The target is a PD-(D/E)XK nuclease superfamily protein from Halanaerobium, and the binder is a nanobody; each chain is numbered sequentially as shown.

Target sequence: MTEAEMVKICYDKFKVNNNYKNIIREVPFLSRSIDMVLVTHKNEIVSIEFKLKNWKQAIKQALDHKNGADRAYICMPEPPTGFNKLFIEELKERGIGLIEFNPADDAINFIIEAEKNDNRWFPNINSLKDIVNRIANKKIFAI

Starting nanobody: QVQLQESGGGLVQPGGSLRLSCAASGTILSYSTTGWYRQAPGKERELVASIKPSGSTNYAESVEGRFTISRDNVKNTLYLQMNSLKPEDTAMYYCRDFMAFSWGQGTQVTVSS

The two are predicted to dock like this:
Amino acid sequence: MTEAEMVKICYDKFKVNNNYKNIIREVPFLSRSIDMVLVTHKNEIVSIEFKLKNWKQAIKQALDHKNGADRAYICMPEPPTGFNKLFIEELKERGIGLIEFNPADDAINFIIEAEKNDNRWFPNINSLKDIVNRIANKKIFAI
Amino acid sequence: QVQLQESGGGLVQPGGSLRLSCAASGTILSYSTTGWYRQAPGKERELVASIKPSGSTNYAESVEGRFTISRDNVKNTLYLQMNSLKPEDTAMYYCRDFMAFSWGQGTQVTVSS
């Protein structure tokens, strides 16, 4: 299974779930691209970074997301030996959530809740919220 | 929006049975892991039983052999059949769709002689 295949499966499942009013892939932010953004009905911006194995890089990327997202998650398949203890400790210390993906049945399980981020970076760029709203407005009009 | 509505709780004597239901709207229960949690007074919420999209089930050790989780995909409803009930099963029972961190209002189960 590739990372892109996991992202597509998750996107399709989130799309039919009414917990979220918008789901957007490949959202430009801070000269990078966020793999997926979920927008809740209370207008919370939830970012998801997808990785197959490299949890250290996933944390670095999720920390970058916290400059704009209300909550930041990492989505990974669980390793055969279980998730690394240091990974779990870093997630909890930094307030990053965890979504487990199960490739056997394509199940998506939120297992660690992300903390709400109160310290978003804002001064010299469009906020992630503004970027997401612009993308969502284009999608609505195109349909 | 997703709504999860639990029902079927009540007062029952030890050794009795109850069947809990969770009617869902705005989500497809067969599309994700779903399950039942319980919270007794003064205790943390604990997972009781879960069912995967595949139909595979998992149970807390304290309820295995006595409780059965099932899902009706046509009615989009999750069930918990509770047999051989004990006083320690007394708790508020909640259903959950694992695709989010959200909870219903719960249904109270009280087992007392």
């Amino acid at each position: 299974m590739t990372e892109a295949e996991m992202v597509k499966i998750c996107y399709d499942k989130f799309k039919v779930n009414n917990n979220y009013k918008n789901i957007i892939r490949e959202v430009p932010f801070l000269s990078r691209s966020i793999d997926m953004v979920l927008v809740t009905h209370k207008n919370e911006i939830v970012s998801i970074e997808f990785k197959l194995k490299n949890w250290k890089q996933a944390i670095k990327q999720a920390l970058d997301h916290k400059n704009g997202a209300d909550r930041a998650y990492i989505c990974m398949p669980e390793p055969p030996t279980g998730f690394n203890k240091l990974f779990i400790e870093e997630l909890k210390e930094r307030g990053i959530g965890l979504i487990e993906f199960n490739p056997a049945d394509d199940a998506i399980n939120f297992i660690i809740e992300a903390e709400k981020n109160d310290n978003r970076w804002f001064p010299n760029i469009n906020s992630l919220k503004d970027i997401v709203n612009r993308i969502a407005n284009k999608k609505i009009f195109a349909i | 929006q997703v709504q999860l509505q639990e029902s079927g709780g009540g007062l029952v004597q030890p050794g009795g049975s109850l069947r809990l239901s969770c009617a869902a709207s705005g989500t497809i229960l067969s599309y994700s892991t779903t399950g039942w949690y319980r919270q007794a007074p003064g205790k943390e919420r604990e997972l009781v039983a879960s069912i995967k999209p595949s139909g595979s089930t998992n149970y807390a050790e304290s309820v295995e052999g006595r409780f059965t989780i099932s899902r009706d995909n046509v009615k989009n409803t999750l069930y918990l059949q509770m047999n051989s009930l004990k006083p320690e099963d007394t708790a508020m029972y909640y259903c959950r769709d694992f695709m989010a961190f959200s909870w219903g209002q719960g249904t109270q189960v009280t087992v007392s002689s």

The structures are computed, and so is every change in binding: each one reflects how a structure prediction model scores that variant's interface, not a measurement.

### D97F and F101L

What happens when two CDR3 residues of the starting design change together, D97F and F101L? Predicted affinity is far lower, and the starting design remains the working design. D97 had hydrogen-bonded to the target's N17, while F101 packed against F110, I111, I112 and E113 on the target. With both replaced, the model finds no placement it trusts. Phenylalanine cannot replace aspartate's side-chain hydrogen bond, which may contribute, but the pair doesn't show which substitution matters more.

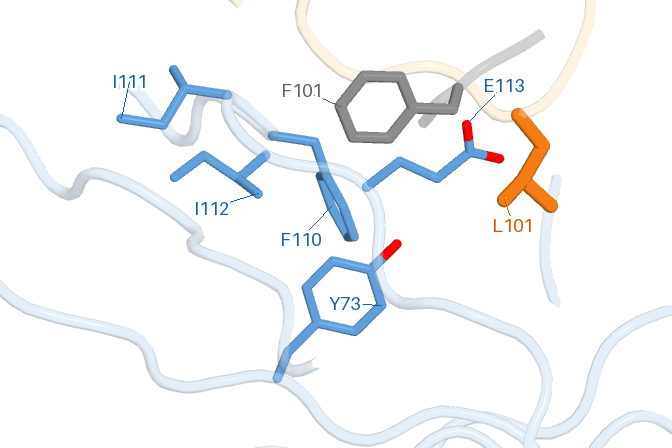
Close-up of F101L laid onto the earlier design's pose, with target residues Y73, F110, I111, I112 and E113; the old side chain is gray, the new one orange and the target's residues blue. These views use one predicted model apiece and draw its polar contacts as dashes; only those that persist from model to model count as bonds in the text.

### T33N

What does a larger polar side chain do at CDR1 position 33, through T33N? It is predicted to strengthen binding, so N33 is carried forward. T33 made a hydrogen bond to the target's strand residue N109. N33 packs against N109 and hydrogen-bonds to it through its own backbone. Asparagine's extra size probably helps it cover this polar neighbor. Nearby, P53 now also touches the target's D105, although M99 loses its backbone hydrogen bond to the target's Y20.

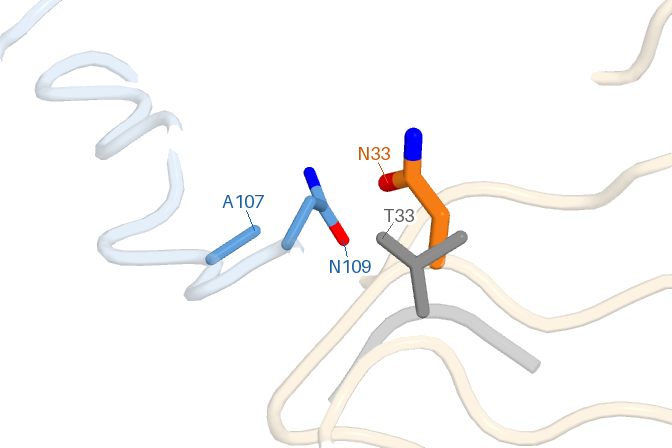
Close-up of T33N beside target residues A107 and N109.

### M99A and F101M

Can CDR3 accept a smaller residue at one position and a flexible one at another, with M99A and F101M? This candidate is expected to hurt binding, and neither substitution is kept. M99 had packed on the target's K13, F14, N17 and I108; A99 makes only light contact. M101 turns toward a different group: Y20, V46, Y73 and F110. Meanwhile, the binder's R96 loses its hydrogen bond to the backbone of the target's F110, a loss that may contribute to the weaker prediction.

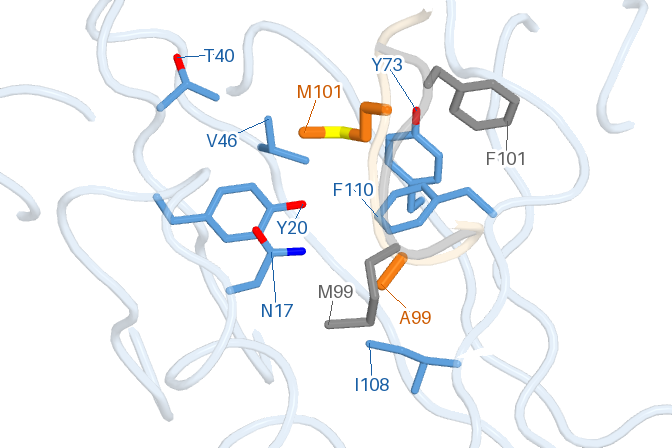
Close-up of M99A and F101M, with target residues including N17, Y20, V46, Y73, I108 and F110.

### F98V

How much does the side chain at CDR3 position 98 matter if F98V is the only substitution? A great deal, by this prediction: affinity drops sharply, and F98 stays. F98 packs on the target's N109 and pairs backbone to backbone with F110 through a hydrogen bond. V98 leaves the model without a dependable pose. Valine is shorter than phenylalanine, so it may cover N109 poorly.

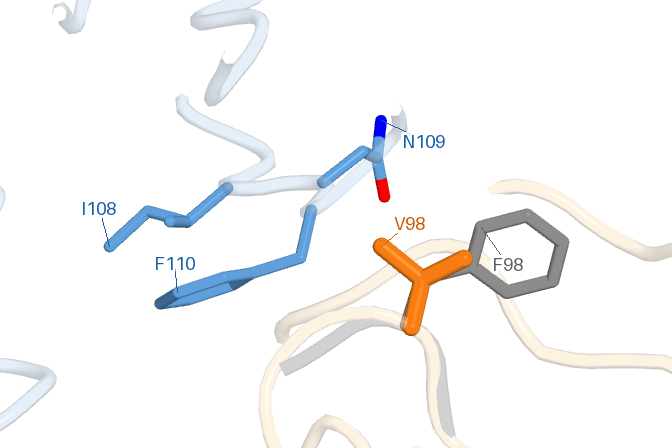
Close-up of F98V laid onto the earlier design's pose, with target residues I108, N109 and F110.

### F101S

What if position 101 becomes small and polar, with F101S alone? Binding is predicted to weaken severely, so the working design keeps F101. That phenylalanine packs against the target's F110, I111, I112 and E113. With S101, the model no longer commits to a binding arrangement. Serine offers little greasy surface to a largely hydrophobic patch, which is a likely reason.

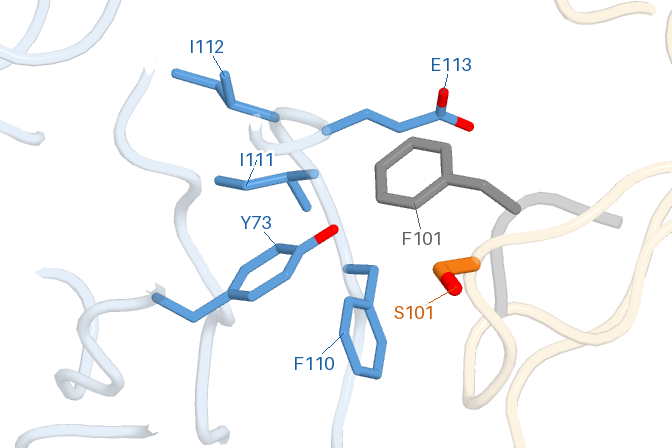
Close-up of F101S with target residues Y73, F110, I111, I112 and E113.

### G26M and T27Q

Can the start of CDR1 carry longer side chains, with G26M and T27Q together? The model expects much weaker binding, and both original residues remain. G26 uses its backbone to hydrogen-bond with the backbone of the target's N18, and T27 hydrogen-bonds to N17 next door. Neither contact can be relied on in the candidate, whose pose is uncertain. Methionine adds bulk where glycine has no side chain, so crowding is possible, but the two effects can't be separated.

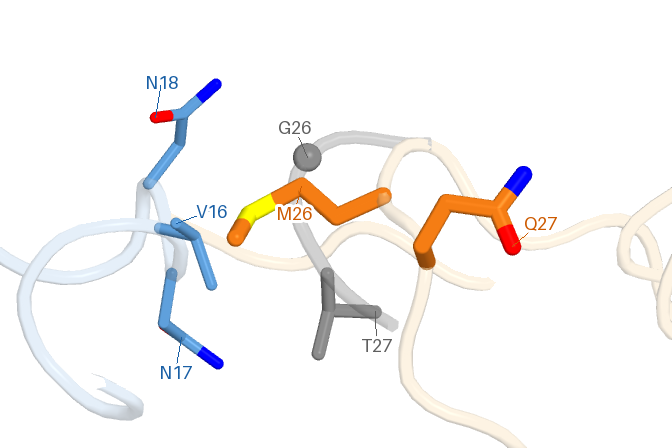
Close-up of G26M and T27Q laid onto the earlier design's pose, with target residues V16, N17 and N18.

### P53D and F101W

What follows from adding a charge in CDR2 and a larger aromatic ring in CDR3, through P53D and F101W? Predicted affinity is much lower, and the pair is dropped. P53 touches the target's D105 and A107, while F101 packs on F110, I111, I112 and E113. The model cannot place the new version with confidence. An aspartate at 53 would bring negative charge near the target's own D105, so repulsion may contribute; tryptophan's share is unknown.

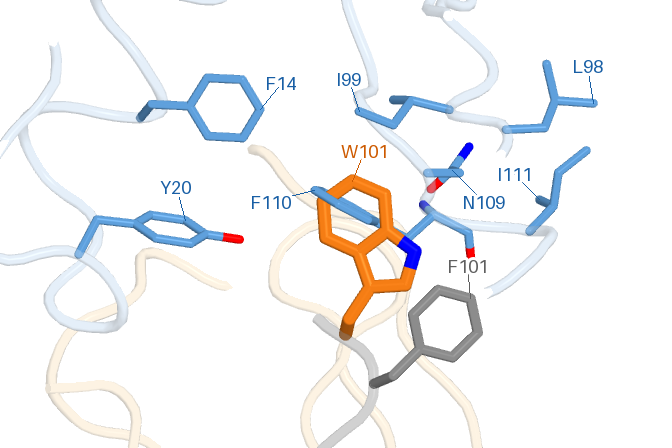
Close-up of F101W laid onto the earlier design's pose, with target residues including F14, Y20, N109, F110 and I111.

### T27L and A100Y

How does the interface respond to a greasy residue in CDR1 and a large one in CDR3, with T27L and A100Y? Badly, according to the model: binding is predicted to weaken by a large margin, and the working design is unchanged. T27 hydrogen-bonds to the target's N17, whereas A100 only grazes N19 and F110. No reliable pose emerges for the pair. Leucine's side chain cannot hydrogen-bond to N17, which may be part of the problem, though A100Y could matter as well.

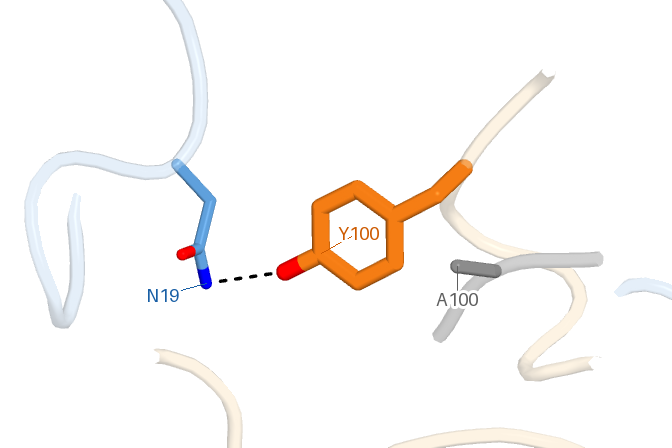
Close-up of A100Y beside target residue N19.

### F101I

What does a compact, branched hydrophobic residue do at position 101, with F101I? Predicted affinity is higher, and I101 joins N33 in the working design. F101 packed on the target's F110, I111, I112 and E113. I101 keeps F110 but otherwise settles against Y20, V46 and Y73, and its backbone hydrogen-bonds to Y20. Isoleucine's smaller size may let it fit among these residues. D97 also gains hydrogen bonds to the target's N17 and N19, while G26 loses its backbone bond to N18.

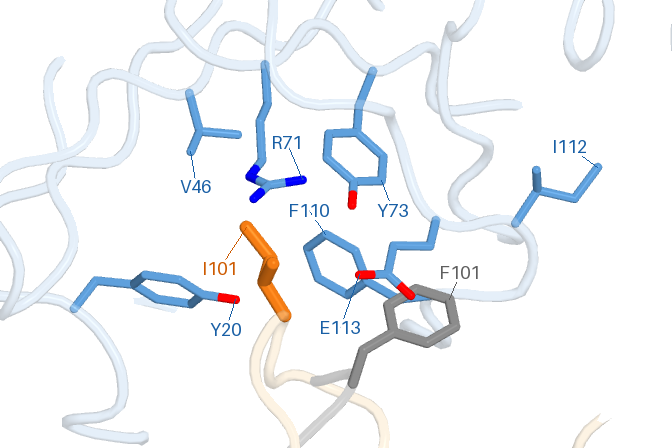
Close-up of F101I with target residues including Y20, V46, Y73 and F110.

### Y31R

Would a positive charge suit CDR1 position 31, with Y31R? In this working design it is predicted to weaken binding, so Y31 stays. The contacts don't explain why. Y31 made only slight contact with the target's V16, whereas R31 hydrogen-bonds to V16's backbone. T27 and S32 gain hydrogen bonds to the target's N17, and the binder's E44 forms a salt bridge with K92. The one listed loss is Q1's packing on H41.

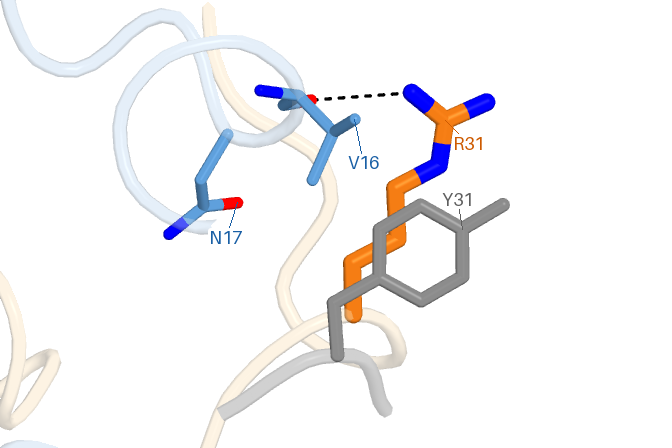
Close-up of Y31R with target residues V16 and N17.

### D97P and I101L

What if CDR3 trades its aspartate for proline while position 101 changes shape, through D97P and I101L? Predicted affinity falls steeply, and neither substitution is adopted. D97 had hydrogen-bonded to the target's N17 and N19, and I101 had packed on Y20, V46, Y73 and F110. In the candidate the binder shifts, and neither position holds a lasting contact. Proline cannot supply aspartate's side-chain hydrogen bonds, a plausible contributor, but the pair leaves the cause open.

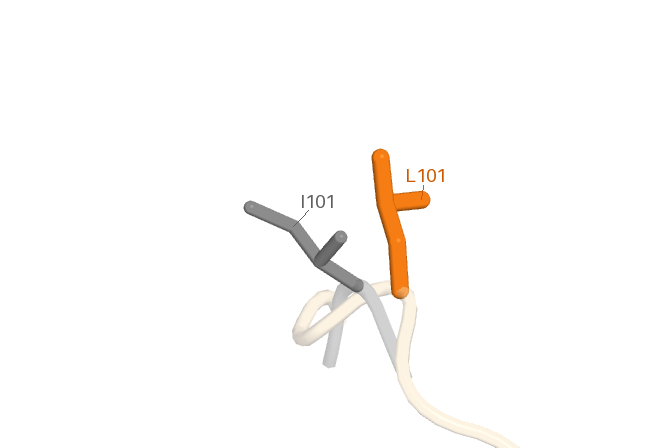
Close-up of I101L with the old binder laid onto the new pose, where no target residue is close enough to be drawn.

### I28N and F98M

Can one loop become more polar while another swaps an aromatic ring for a flexible chain, with I28N and F98M? The pair is expected to help binding, and both substitutions are carried forward. I28 had no lasting contact with the target; N28 lightly touches N17. M98 preserves F98's packing on N109 and its backbone hydrogen bond with F110. Methionine is long enough to keep covering N109, which may be why the swap is tolerated. T27 also regains a hydrogen bond to N17, and W103 now packs on E113. The gain belongs to the pair.

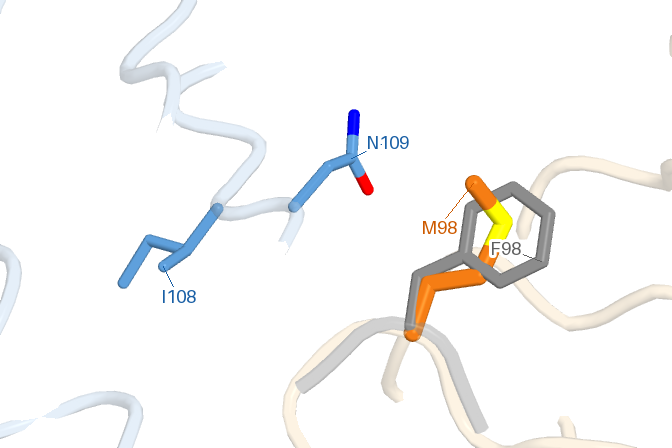
Close-up of F98M beside target residues I108 and N109.

### I101L

Does the exact shape of the side chain at 101 matter, if I101L is tested by itself? It appears to: predicted affinity is lower, and I101 is retained. L101 nevertheless keeps the packing on the target's Y20, V46, Y73 and F110, along with the backbone hydrogen bond to Y20. Leucine and isoleucine are the same size but branch differently, so a poorer fit is possible. The binder's W103 also loses its contact with E113.

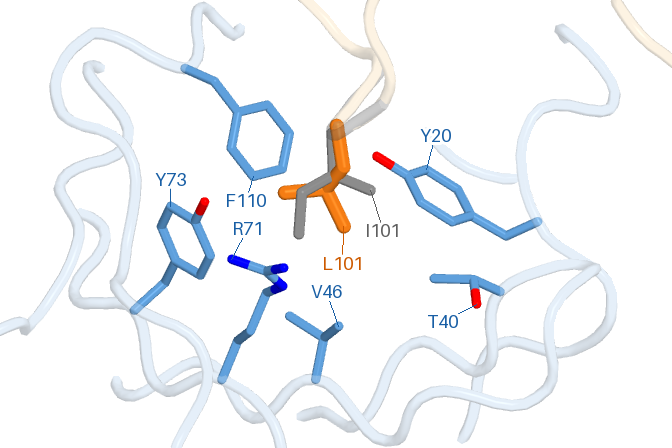
Close-up of I101L with target residues including Y20, V46, Y73 and F110.

### Y31R and M99S

What happens if arginine at 31 comes with a small polar residue at 99, as Y31R and M99S? This combination is predicted to strengthen binding, and both substitutions enter the working design. R31 still packs on the target's V16 but gives up Y31's contact with N17. S99 loses M99's packing on K13 and F14, while keeping I108 and the backbone hydrogen bond to Y20. N28 gains a backbone hydrogen bond to N17. The contacts don't clearly account for the improvement, and the pair does not reveal which substitution drives it.

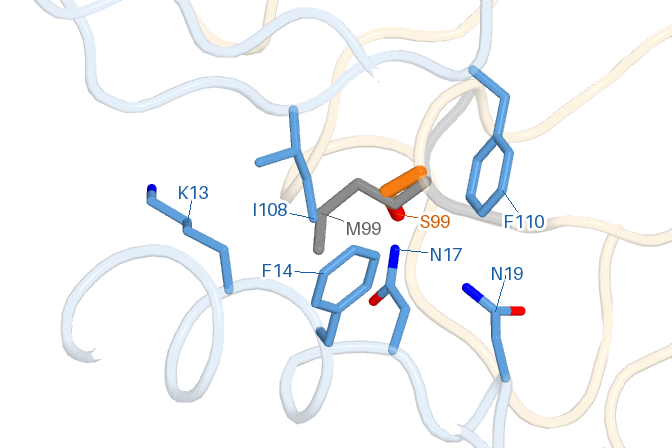
Close-up of M99S with target residues including K13, F14, N17 and I108.

### R31K and I101F

Can lysine stand in for arginine at 31 while phenylalanine returns at 101, with R31K and I101F? The prediction is for much weaker binding, and the working design stands. R31 had packed on the target's V16, and I101 on Y20, V46, Y73 and F110. Now the model offers no trustworthy pose. Phenylalanine is bulkier than isoleucine and may not fit the present arrangement, but R31K could also contribute.

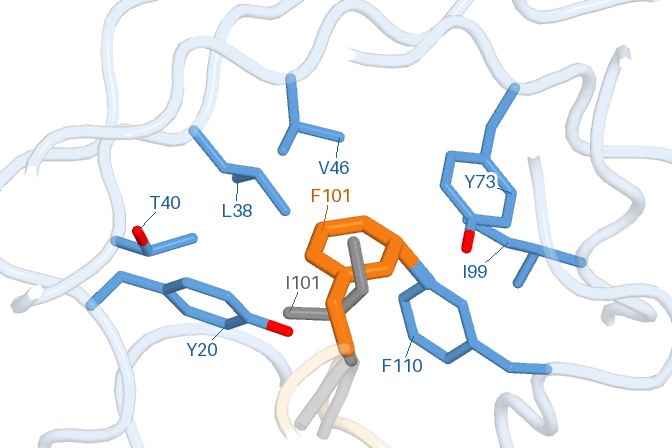
Close-up of I101F with target residues including Y20, V46, Y73 and F110.

### R31Y and M98L

What if tyrosine returns at 31 and leucine replaces methionine at 98, through R31Y and M98L? Binding is predicted to weaken, so R31 and M98 remain. Y31 packs on the target's V16 and regains N17. L98 retains both the packing on N109 and the backbone hydrogen bond with F110. Since nothing listed is lost, the contacts give no reason for the decline, nor do they say which substitution is responsible.

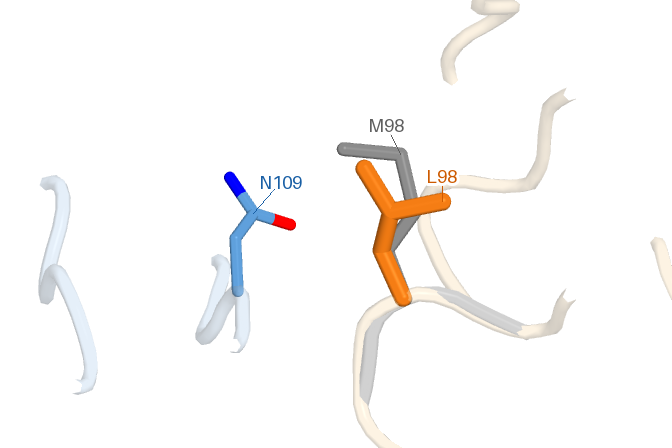
Close-up of M98L beside target residue N109.

### I101G

What remains if position 101 loses its side chain altogether, with I101G alone? Very little confidence: predicted affinity is far lower, and I101 stays. Isoleucine had packed on the target's Y20, V46, Y73 and F110, with a backbone hydrogen bond to Y20. The glycine version has no well-defined pose. Glycine has no side chain to cover those hydrophobic and aromatic neighbors, the likeliest explanation.

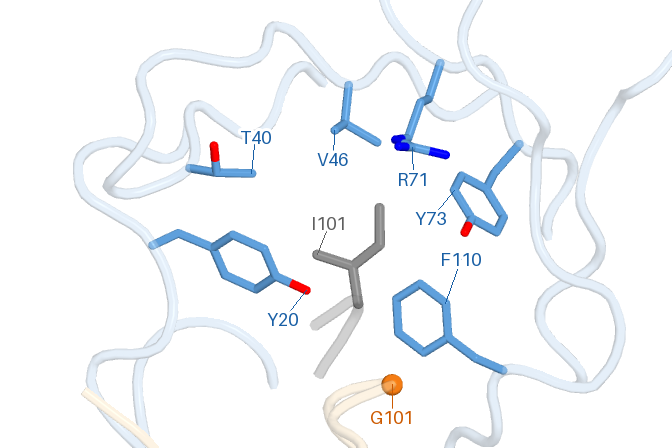
Close-up of I101G with target residues including Y20, V46, Y73 and F110.

### N33S and I101F

Can a smaller polar residue at 33 work alongside phenylalanine at 101, with N33S and I101F? This candidate is expected to hurt binding badly, and neither substitution is kept. N33 hydrogen-bonds to the target's N109, and I101 packs on Y20, V46, Y73 and F110. The model can't position the altered binder reliably. Serine is smaller than asparagine and may reach N109 less well, though I101F clouds the comparison.

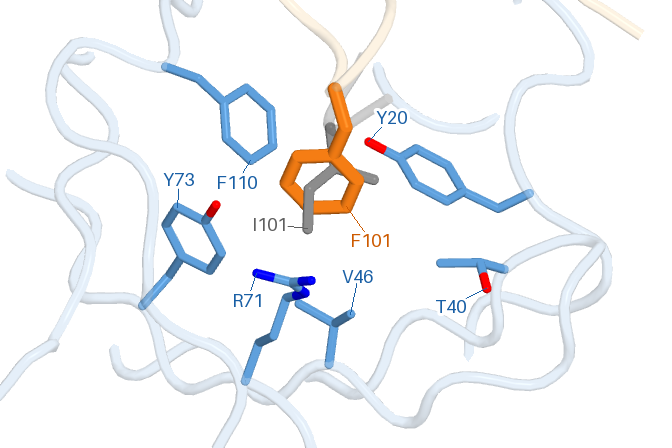
Close-up of I101F with target residues including Y20, V46, Y73 and F110.

### What this target wants from a binder

The best design overall carries I28N, Y31R, T33N, F98M, M99S and F101I, and its predicted affinity is far higher than the starting design's.

Final nanobody: QVQLQESGGGLVQPGGSLRLSCAASGTNLSRSNTGWYRQAPGKERELVASIKPSGSTNYAESVEGRFTISRDNVKNTLYLQMNSLKPEDTAMYYCRDMSAISWGQGTQVTVSS

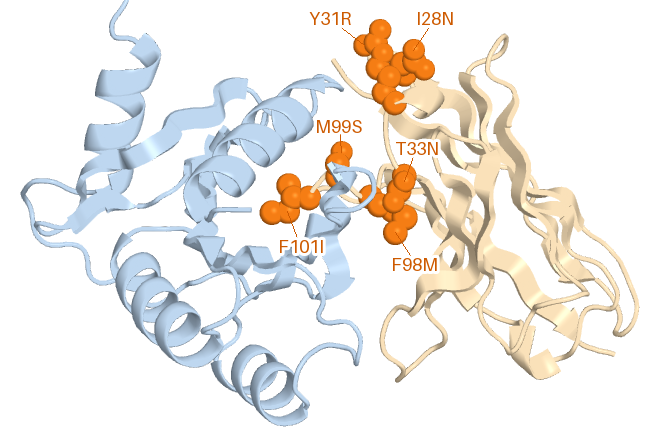
The whole final complex, with the target in pale blue, the binder in pale orange and the side chains that differ from the start as orange spheres.

The predictions favor a compact hydrophobic residue at position 101, facing the target's Y20, V46, Y73 and F110. Isoleucine does best; leucine alone is weaker, and serine and glycine alone are far worse. Phenylalanine served the starting design, but both later pairs that restored it fared badly.

At 98, they favor a side chain long enough to cover N109. Phenylalanine and methionine both work, and valine is a poor choice. Leucine is less certain, having been tried only in a pair.

Around the target's N17, N18, N19 and N109, polar partners look best. Asparagine at 33 is the clearest case, since T33N improved the prediction alone. Keeping T27 and D97 is sensible too, although their replacements were tried only in pairs.

Charge should be matched: in the final model, the binder's E44, K52 and R96 pair with the target's K92, D105 and E113. Adding negative charge near D105 is best avoided, though that advice rests on a single pair.

Positions 31 and 99 remain less settled. Arginine at 31 was predicted to hurt alone in an earlier design, yet helped later alongside serine at 99, so the two are best treated as a combination.